Designing a minibinder against a phage tail terminator

The starting design is a helical minibinder of 68 residues, modelled lying along a helix near the C-terminal end of its target, a tail terminator from an unclassified Caudoviricetes phage. The target sequence may represent just one domain of that protein. Every structure and outcome described here comes from prediction, and none has been measured in a laboratory.

Target sequence: MTEYDPRMSLKHNPQPKMERGLYLANIESVDATTSSSGTPMARFRFRLSHSPMEGLPYTYLWRVPLVATDIQKLTQVNRALGLPTPSLPRLLSGEDKLDTSLYLGNPALIHLKPEIYQGKWRSIITEVRPTSQAIALKAITHTFGEDIEL

Starting binder sequence: QLPSEKAILEFVKKLSPKDYRKVMKNLGKELVEEGLLDEEDAEIVSSESESSEKGLYLMMYYIQYYYQ

Folding the sequences together gives this model.
Amino acid sequence: MTEYDPRMSLKHNPQPKMERGLYLANIESVDATTSSSGTPMARFRFRLSHSPMEGLPYTYLWRVPLVATDIQKLTQVNRALGLPTPSLPRLLSGEDKLDTSLYLGNPALIHLKPEIYQGKWRSIITEVRPTSQAIALKAITHTFGEDIEL
Amino acid sequence: QLPSEKAILEFVKKLSPKDYRKVMKNLGKELVEEGLLDEEDAEIVSSESESSEKGLYLMMYYIQYYYQ
């Protein structure tokens, strides 16, 4: 056991309050897991491109239950990266698997909103959007075809 | 990985006027889909006859306006 519980360390060293707004971030990890109730899940971890505090990662989670009522969260990520809209029936049937290599390292804008949770500030992701470069690339690709390289 | 802003601008600078107009028209459509531009402004951007960089700068400036 370490000198202190890492979860206790997070409680004693809260992340700074991030003002409401859009922040440039990169997808650091994607975990395709299952909830305790058996619901398929995708968990995207975004890392801010500019860490507010040196030596500590500022990361934010975008959790997507893979059910019809929450398909918009996965769709936001795919749209931000220029990927096709996901097929939930194929993912649920096992015909397709979430290919994490399509996401890792890619930039996106995340909208952060501060909130008070259990008496402490935290910032949550409310929206995932494409960067200006992604929007421009999508327009270029639409004009010349998907095989264009810049 | 996405191309840099500079790489995109250099690519656009090399386009024929016809291809530039096609790209700018599609860029306006994408901005409208993202809710960053209304359709009237998208038509203005696509109809301009000025340099290939002007419309792209406007688009990137508009998006970055919300970044903090």

The target helix runs from S132 to F144. Binder helix 1 places I8 against target Q133 and A136, and F11 against I140, F144, I148 and L150. Binder helix 2 follows the target helix with V23, N26, L27 and E30, then reaches target R79 with E33 and E34. From helix 4, binder I63 touches target S132 and I135.

Round 1, Y67->L, leaves computed binding about level. The tyrosine, near the binder's C-terminus, rests on target L22, whereas leucine finds no steady partner. Binder E34 meanwhile gains a salt bridge and a backbone hydrogen bond to target R129. The L22 contact looks dispensable, and the starting design remains the parent sequence.

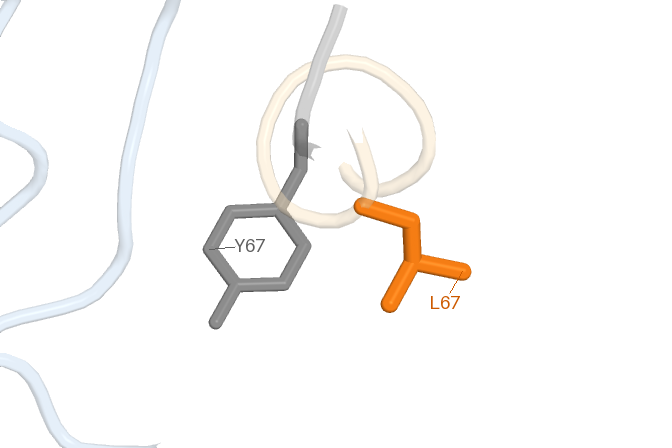
Y67->L, with the old side chain in gray and the new in orange; target residues, blue in these close-ups, are too distant to be drawn here. Each close-up shows one of several predicted models, with close polar atoms joined by dashes; a bond that most other predictions lack is treated as absent in the text.

In round 2, F11->M is predicted to bind far more weakly. The model can no longer place the binder with confidence. Methionine is hydrophobic too, but its flexible chain probably cannot replace a broad ring that meets target I140, F144, I148 and L150 together.

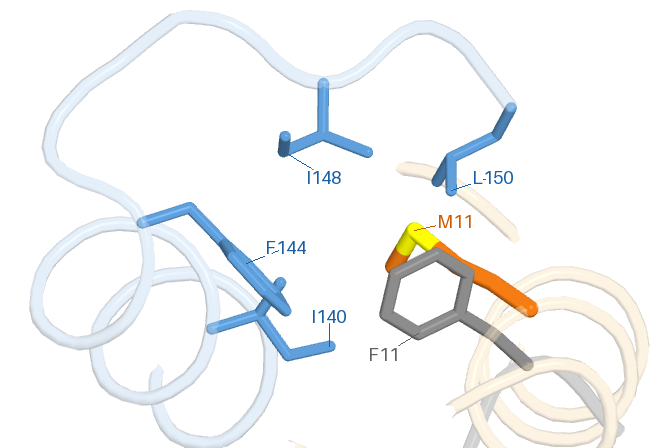
F11->M beside target I140, F144, I148 and L150.

Round 3 combines E33->L + Y67->F + Q68->D and scores about the same as the parent sequence. Binder position 33 trades its salt bridge with target R79 for a glancing touch, F67 does not hold target L22, and D68 only grazes target R20. These peripheral contacts seem to matter little, and none of the three mutations is kept.

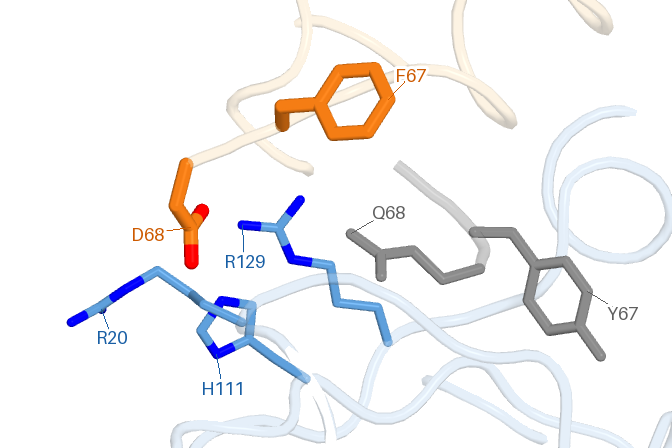
Y67->F + Q68->D near target R20, H111 and R129.

The charge reversal E33->K in round 4 is predicted to be harmless, though no improvement. Lysine makes no steady target contact, so the bridge to target R79 goes, as does the one between binder E30 and target K138. Both are probably exposed to water, which would limit their worth. The parent sequence is unchanged.

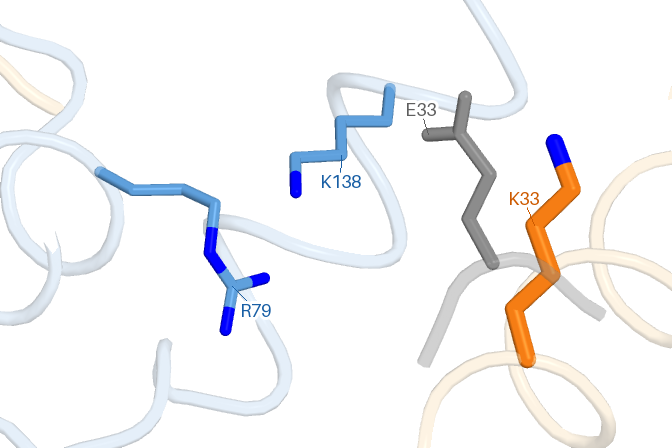
E33->K with target R79 and K138.

With F11->L in round 5, computed binding goes down sharply. No reliable pose emerges. Leucine, like methionine, is smaller than phenylalanine and lacks its flat face, which suggests that the patch around target I140 and F144 needs more than hydrophobicity.

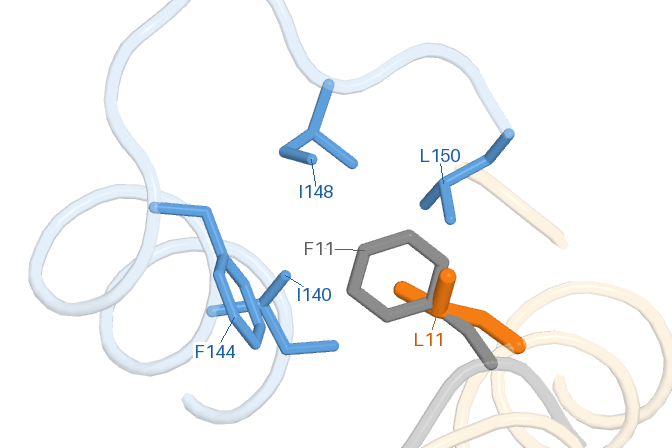
F11->L beside target I140, F144, I148 and L150.

Round 6, L15->F + E34->Q + M59->L, gives a much poorer predicted binder. In the parent sequence, L15 leans on target F144, E34 pairs with target R79 and lies against P130 and I135, and M59 has no steady contact. Crowding near F144 or the lost charge could be responsible, but the variant's placement is uncertain and the three effects cannot be separated.

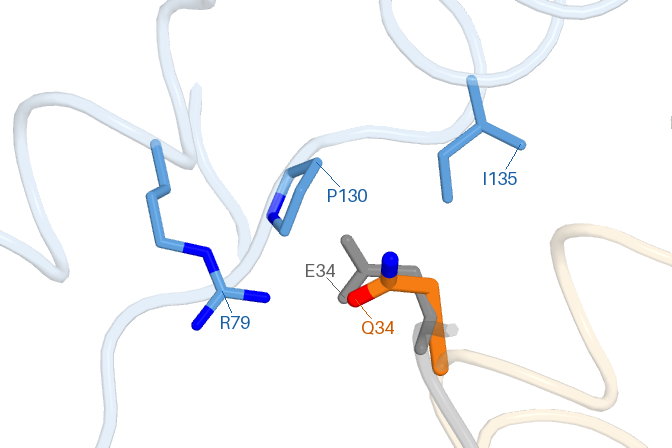
E34->Q with target R79, P130 and I135.

Round 7 tests M59->Y, and predicted binding hardly moves. Neither side chain at this helix 4 position engages the target steadily, so the ring adds nothing visible. Binder L31 slips off target I135 and binder E33 loses target R79, at no apparent cost. The mutation is not kept.

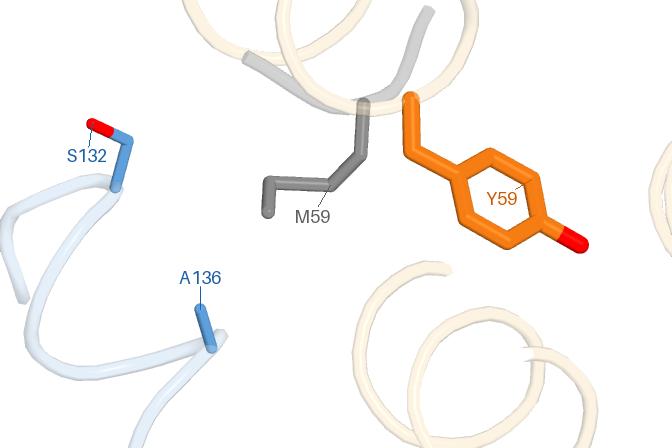
M59->Y near target S132 and A136.

E30->D, in round 8, scores below the parent sequence. Glutamate lies against target K138 and A139 and forms a salt bridge with the lysine. Aspartate, one carbon shorter, only packs against K138, and binder E34 also leaves target P130. Since the same bridge vanished harmlessly in round 4, the lost packing is the likelier cause.

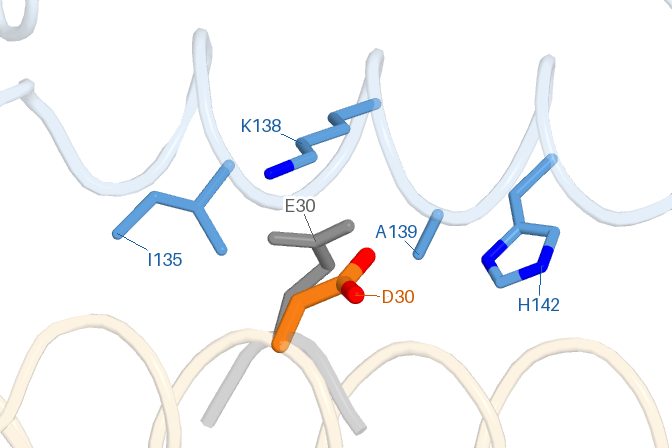
E30->D with target I135, K138, A139 and H142.

In round 9, Q64->D is predicted to bind more tightly. Glutamine in binder helix 4 only brushes target S132, while aspartate nestles against it and hydrogen bonds to both its side chain and its backbone. S132 begins the target helix, where free backbone NH groups and a partial positive charge plausibly suit a short acidic residue. Binder P3 also gains a backbone hydrogen bond to target Q133, and binder I8 and V23 reach target L150 and I140 respectively, although the E33 salt bridge is lost. This variant becomes the parent sequence.

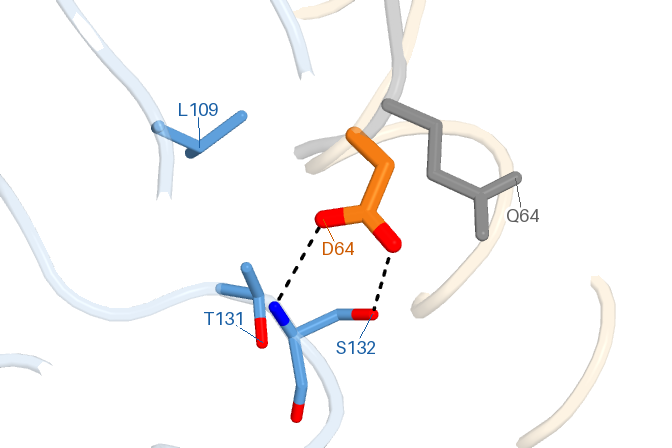
Q64->D with target L109, T131 and S132.

Round 10 brings L2->Y + E5->H + V23->D, which is predicted to be very harmful. No dependable pose is found. Before the change, binder L2 sits on target P107 and A134, E5 skims target Q133, and V23 lies against target I140, T143 and F144. A charge in that largely nonpolar site is a natural suspect, but the bulkier residue at position 2 or the histidine could contribute.

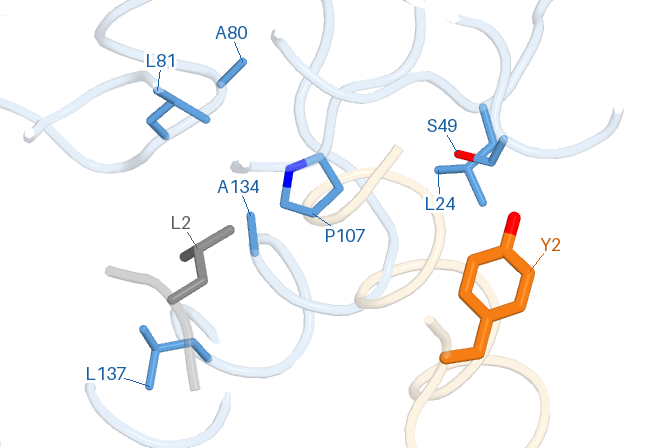
L2->Y, laid onto the earlier pose, with target residues including L81, P107, A134 and L137.

Round 11, E34->W, scores level with the parent sequence. Tryptophan gives up the salt bridge to target R79 and the contact with I135, and instead lies against R79, R129 and P130. An aromatic ring can pack well on arginine and proline, which may compensate. Several contacts elsewhere lapse, including the hydrogen bond from binder P3 to target Q133, and the mutation is not adopted.

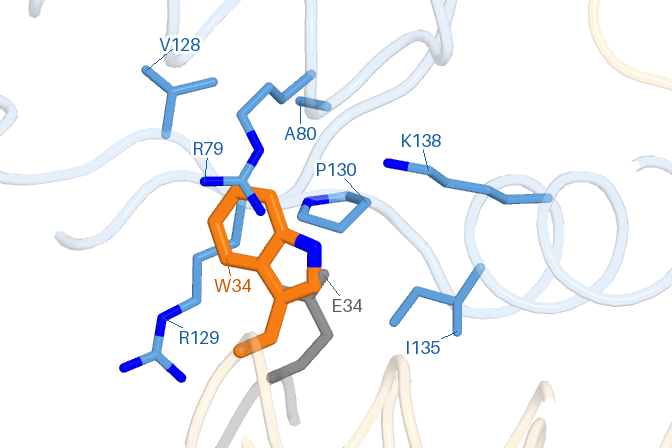
E34->W with target residues including R79, R129, P130 and I135.

Computed binding goes down in round 12, with F11->Y. Tyrosine still meets target I140, F144, I148 and L150, so the ring seems to preserve a fit that methionine and leucine could not. Its hydroxyl may be unwelcome in such nonpolar surroundings. Binder P3 loses its hydrogen bond and binder Q68 leaves target L22, while E34 gains a backbone bond to target R129.

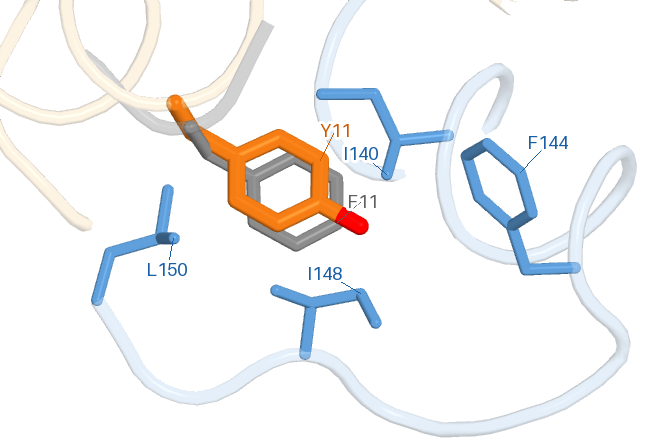
F11->Y beside target I140, F144, I148 and L150.

Round 13, L27->M, yields a better predicted binder. Leucine in binder helix 2 covers target I135 and A139, and methionine keeps both while reaching A136. Small alanines leave a shallow stretch on the target helix, which a longer, unbranched chain probably fills more fully. Binder Y65 also gains a hydrogen bond to target H50, and binder E30 loses its touch on A139. M27 joins D64 in the parent sequence.

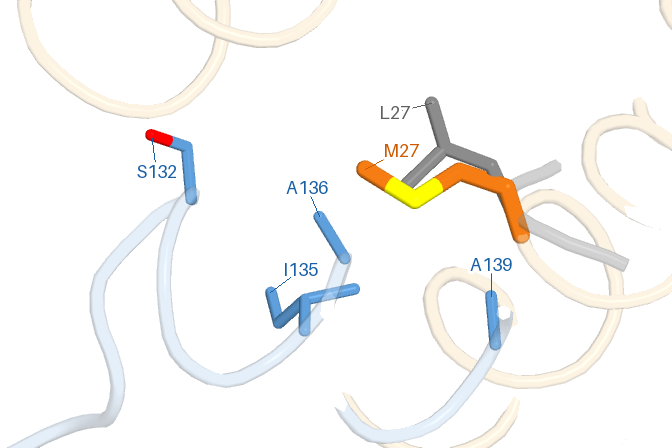
L27->M with target S132, I135, A136 and A139.

In round 14, I63->L is predicted to bind more weakly. Both isomers touch target S132, so the direct contact does not explain the drop. The altered branching may shift helix 4, since binder M60 leaves target A136 and binder Y65 loses its bond to target H50. The P3 hydrogen bond disappears as well.

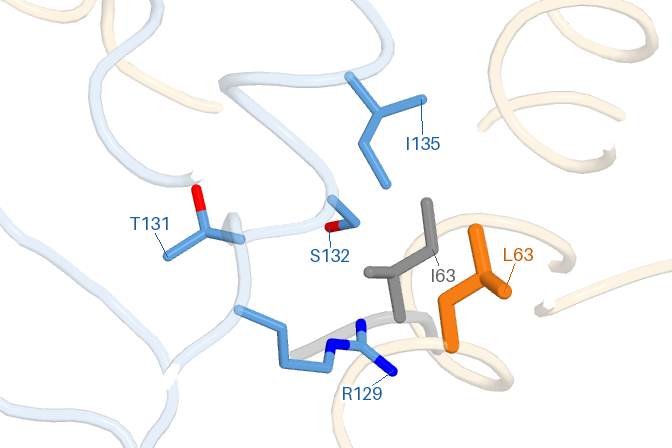
I63->L with target R129, T131, S132 and I135.

Round 15, L2->K + E34->D + D64->M, scores far below the parent sequence. The model offers no convincing placement. Lysine puts a charge where binder L2 packs on target P107 and A134, aspartate shortens the reach toward target R79, and methionine cannot reproduce D64's hydrogen bonds to target S132. Any of these could matter.

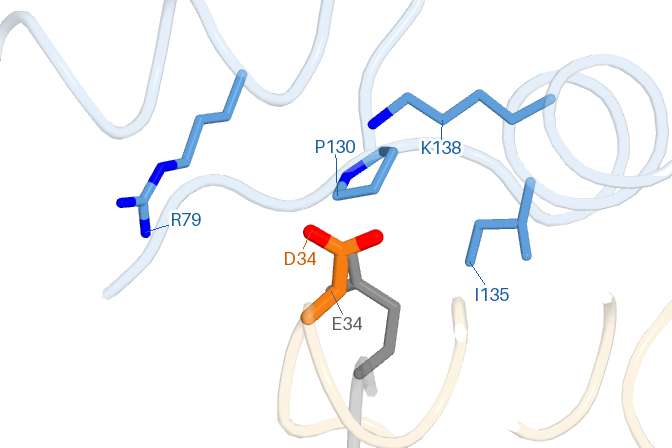
E34->D with target R79, P130, I135 and K138.

E5->Q is predicted to be helpful in round 16. Both residues, in binder helix 1, make only marginal contact with target Q133. Binder E30 regains target A139 and Q68 regains target L22, while M60 leaves target A136. These small shifts do not clearly account for the gain, though removing a negative charge may play a part. Q5 is carried forward.

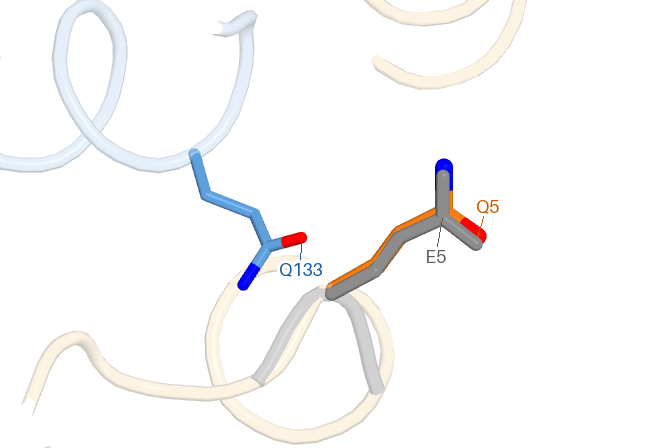
E5->Q beside target Q133.

With E34->W + S51->D + L56->F in round 17, computed binding goes up. Binder W34 replaces the salt bridge with packing on target R79, stays against P130 and I135, and makes a backbone hydrogen bond to R129. Binder F56 reaches target A136, where leucine had no steady contact, and position 51 engages the target neither before nor after. Binder Q68 also gains a hydrogen bond to target R129. Tryptophan alone was neutral in an earlier parent sequence, making F56 an attractive explanation, but no variant isolates it. All three mutations are kept.

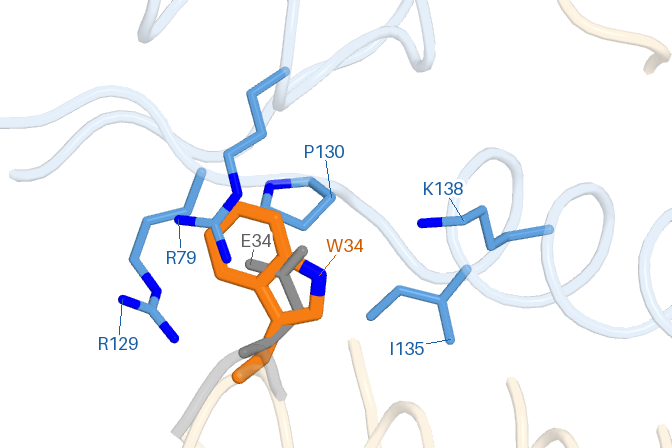
E34->W with target R79, R129, P130, I135 and K138.

The best design overall therefore carries E5->Q + L27->M + E34->W + S51->D + L56->F + Q64->D. It scores far above the starting design, and its interface is predicted with confidence.

Final binder sequence: QLPSQKAILEFVKKLSPKDYRKVMKNMGKELVEWGLLDEEDAEIVSSESEDSEKGFYLMMYYIDYYYQ

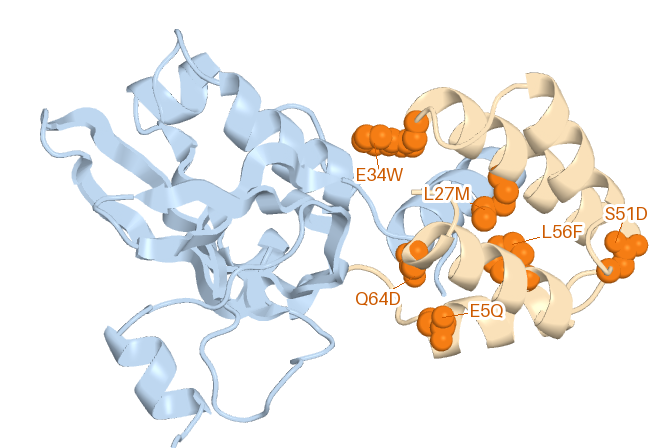
The final complex, with the target in pale blue, the binder in pale orange and the side chains that differ from the start as orange spheres.

For this target, the predictions favor a binder that covers the S132 to F144 helix with well-fitted nonpolar side chains and anchors its beginning with hydrogen bonds. They prefer phenylalanine at binder position 11, against target I140, F144, I148 and L150, and methionine at 27, across I135, A136 and A139. They also favor aspartate at 64 and isoleucine at 63 beside target S132, glutamate at 30 along K138, and glutamine over glutamate at 5. Position 34 accepts glutamate or tryptophan near target R79, and phenylalanine at 56 is promising but untested alone.

The mutations to avoid, on these predictions, are a nonaromatic or hydroxyl-bearing residue at binder position 11, a shorter acid at 30 and leucine at 63. Keeping L2, L15 and V23 is prudent, although they were changed only in combinations. Binder positions 33, 59 and 67 appear tolerant, and the E33 salt bridge to target R79 seems to be worth little.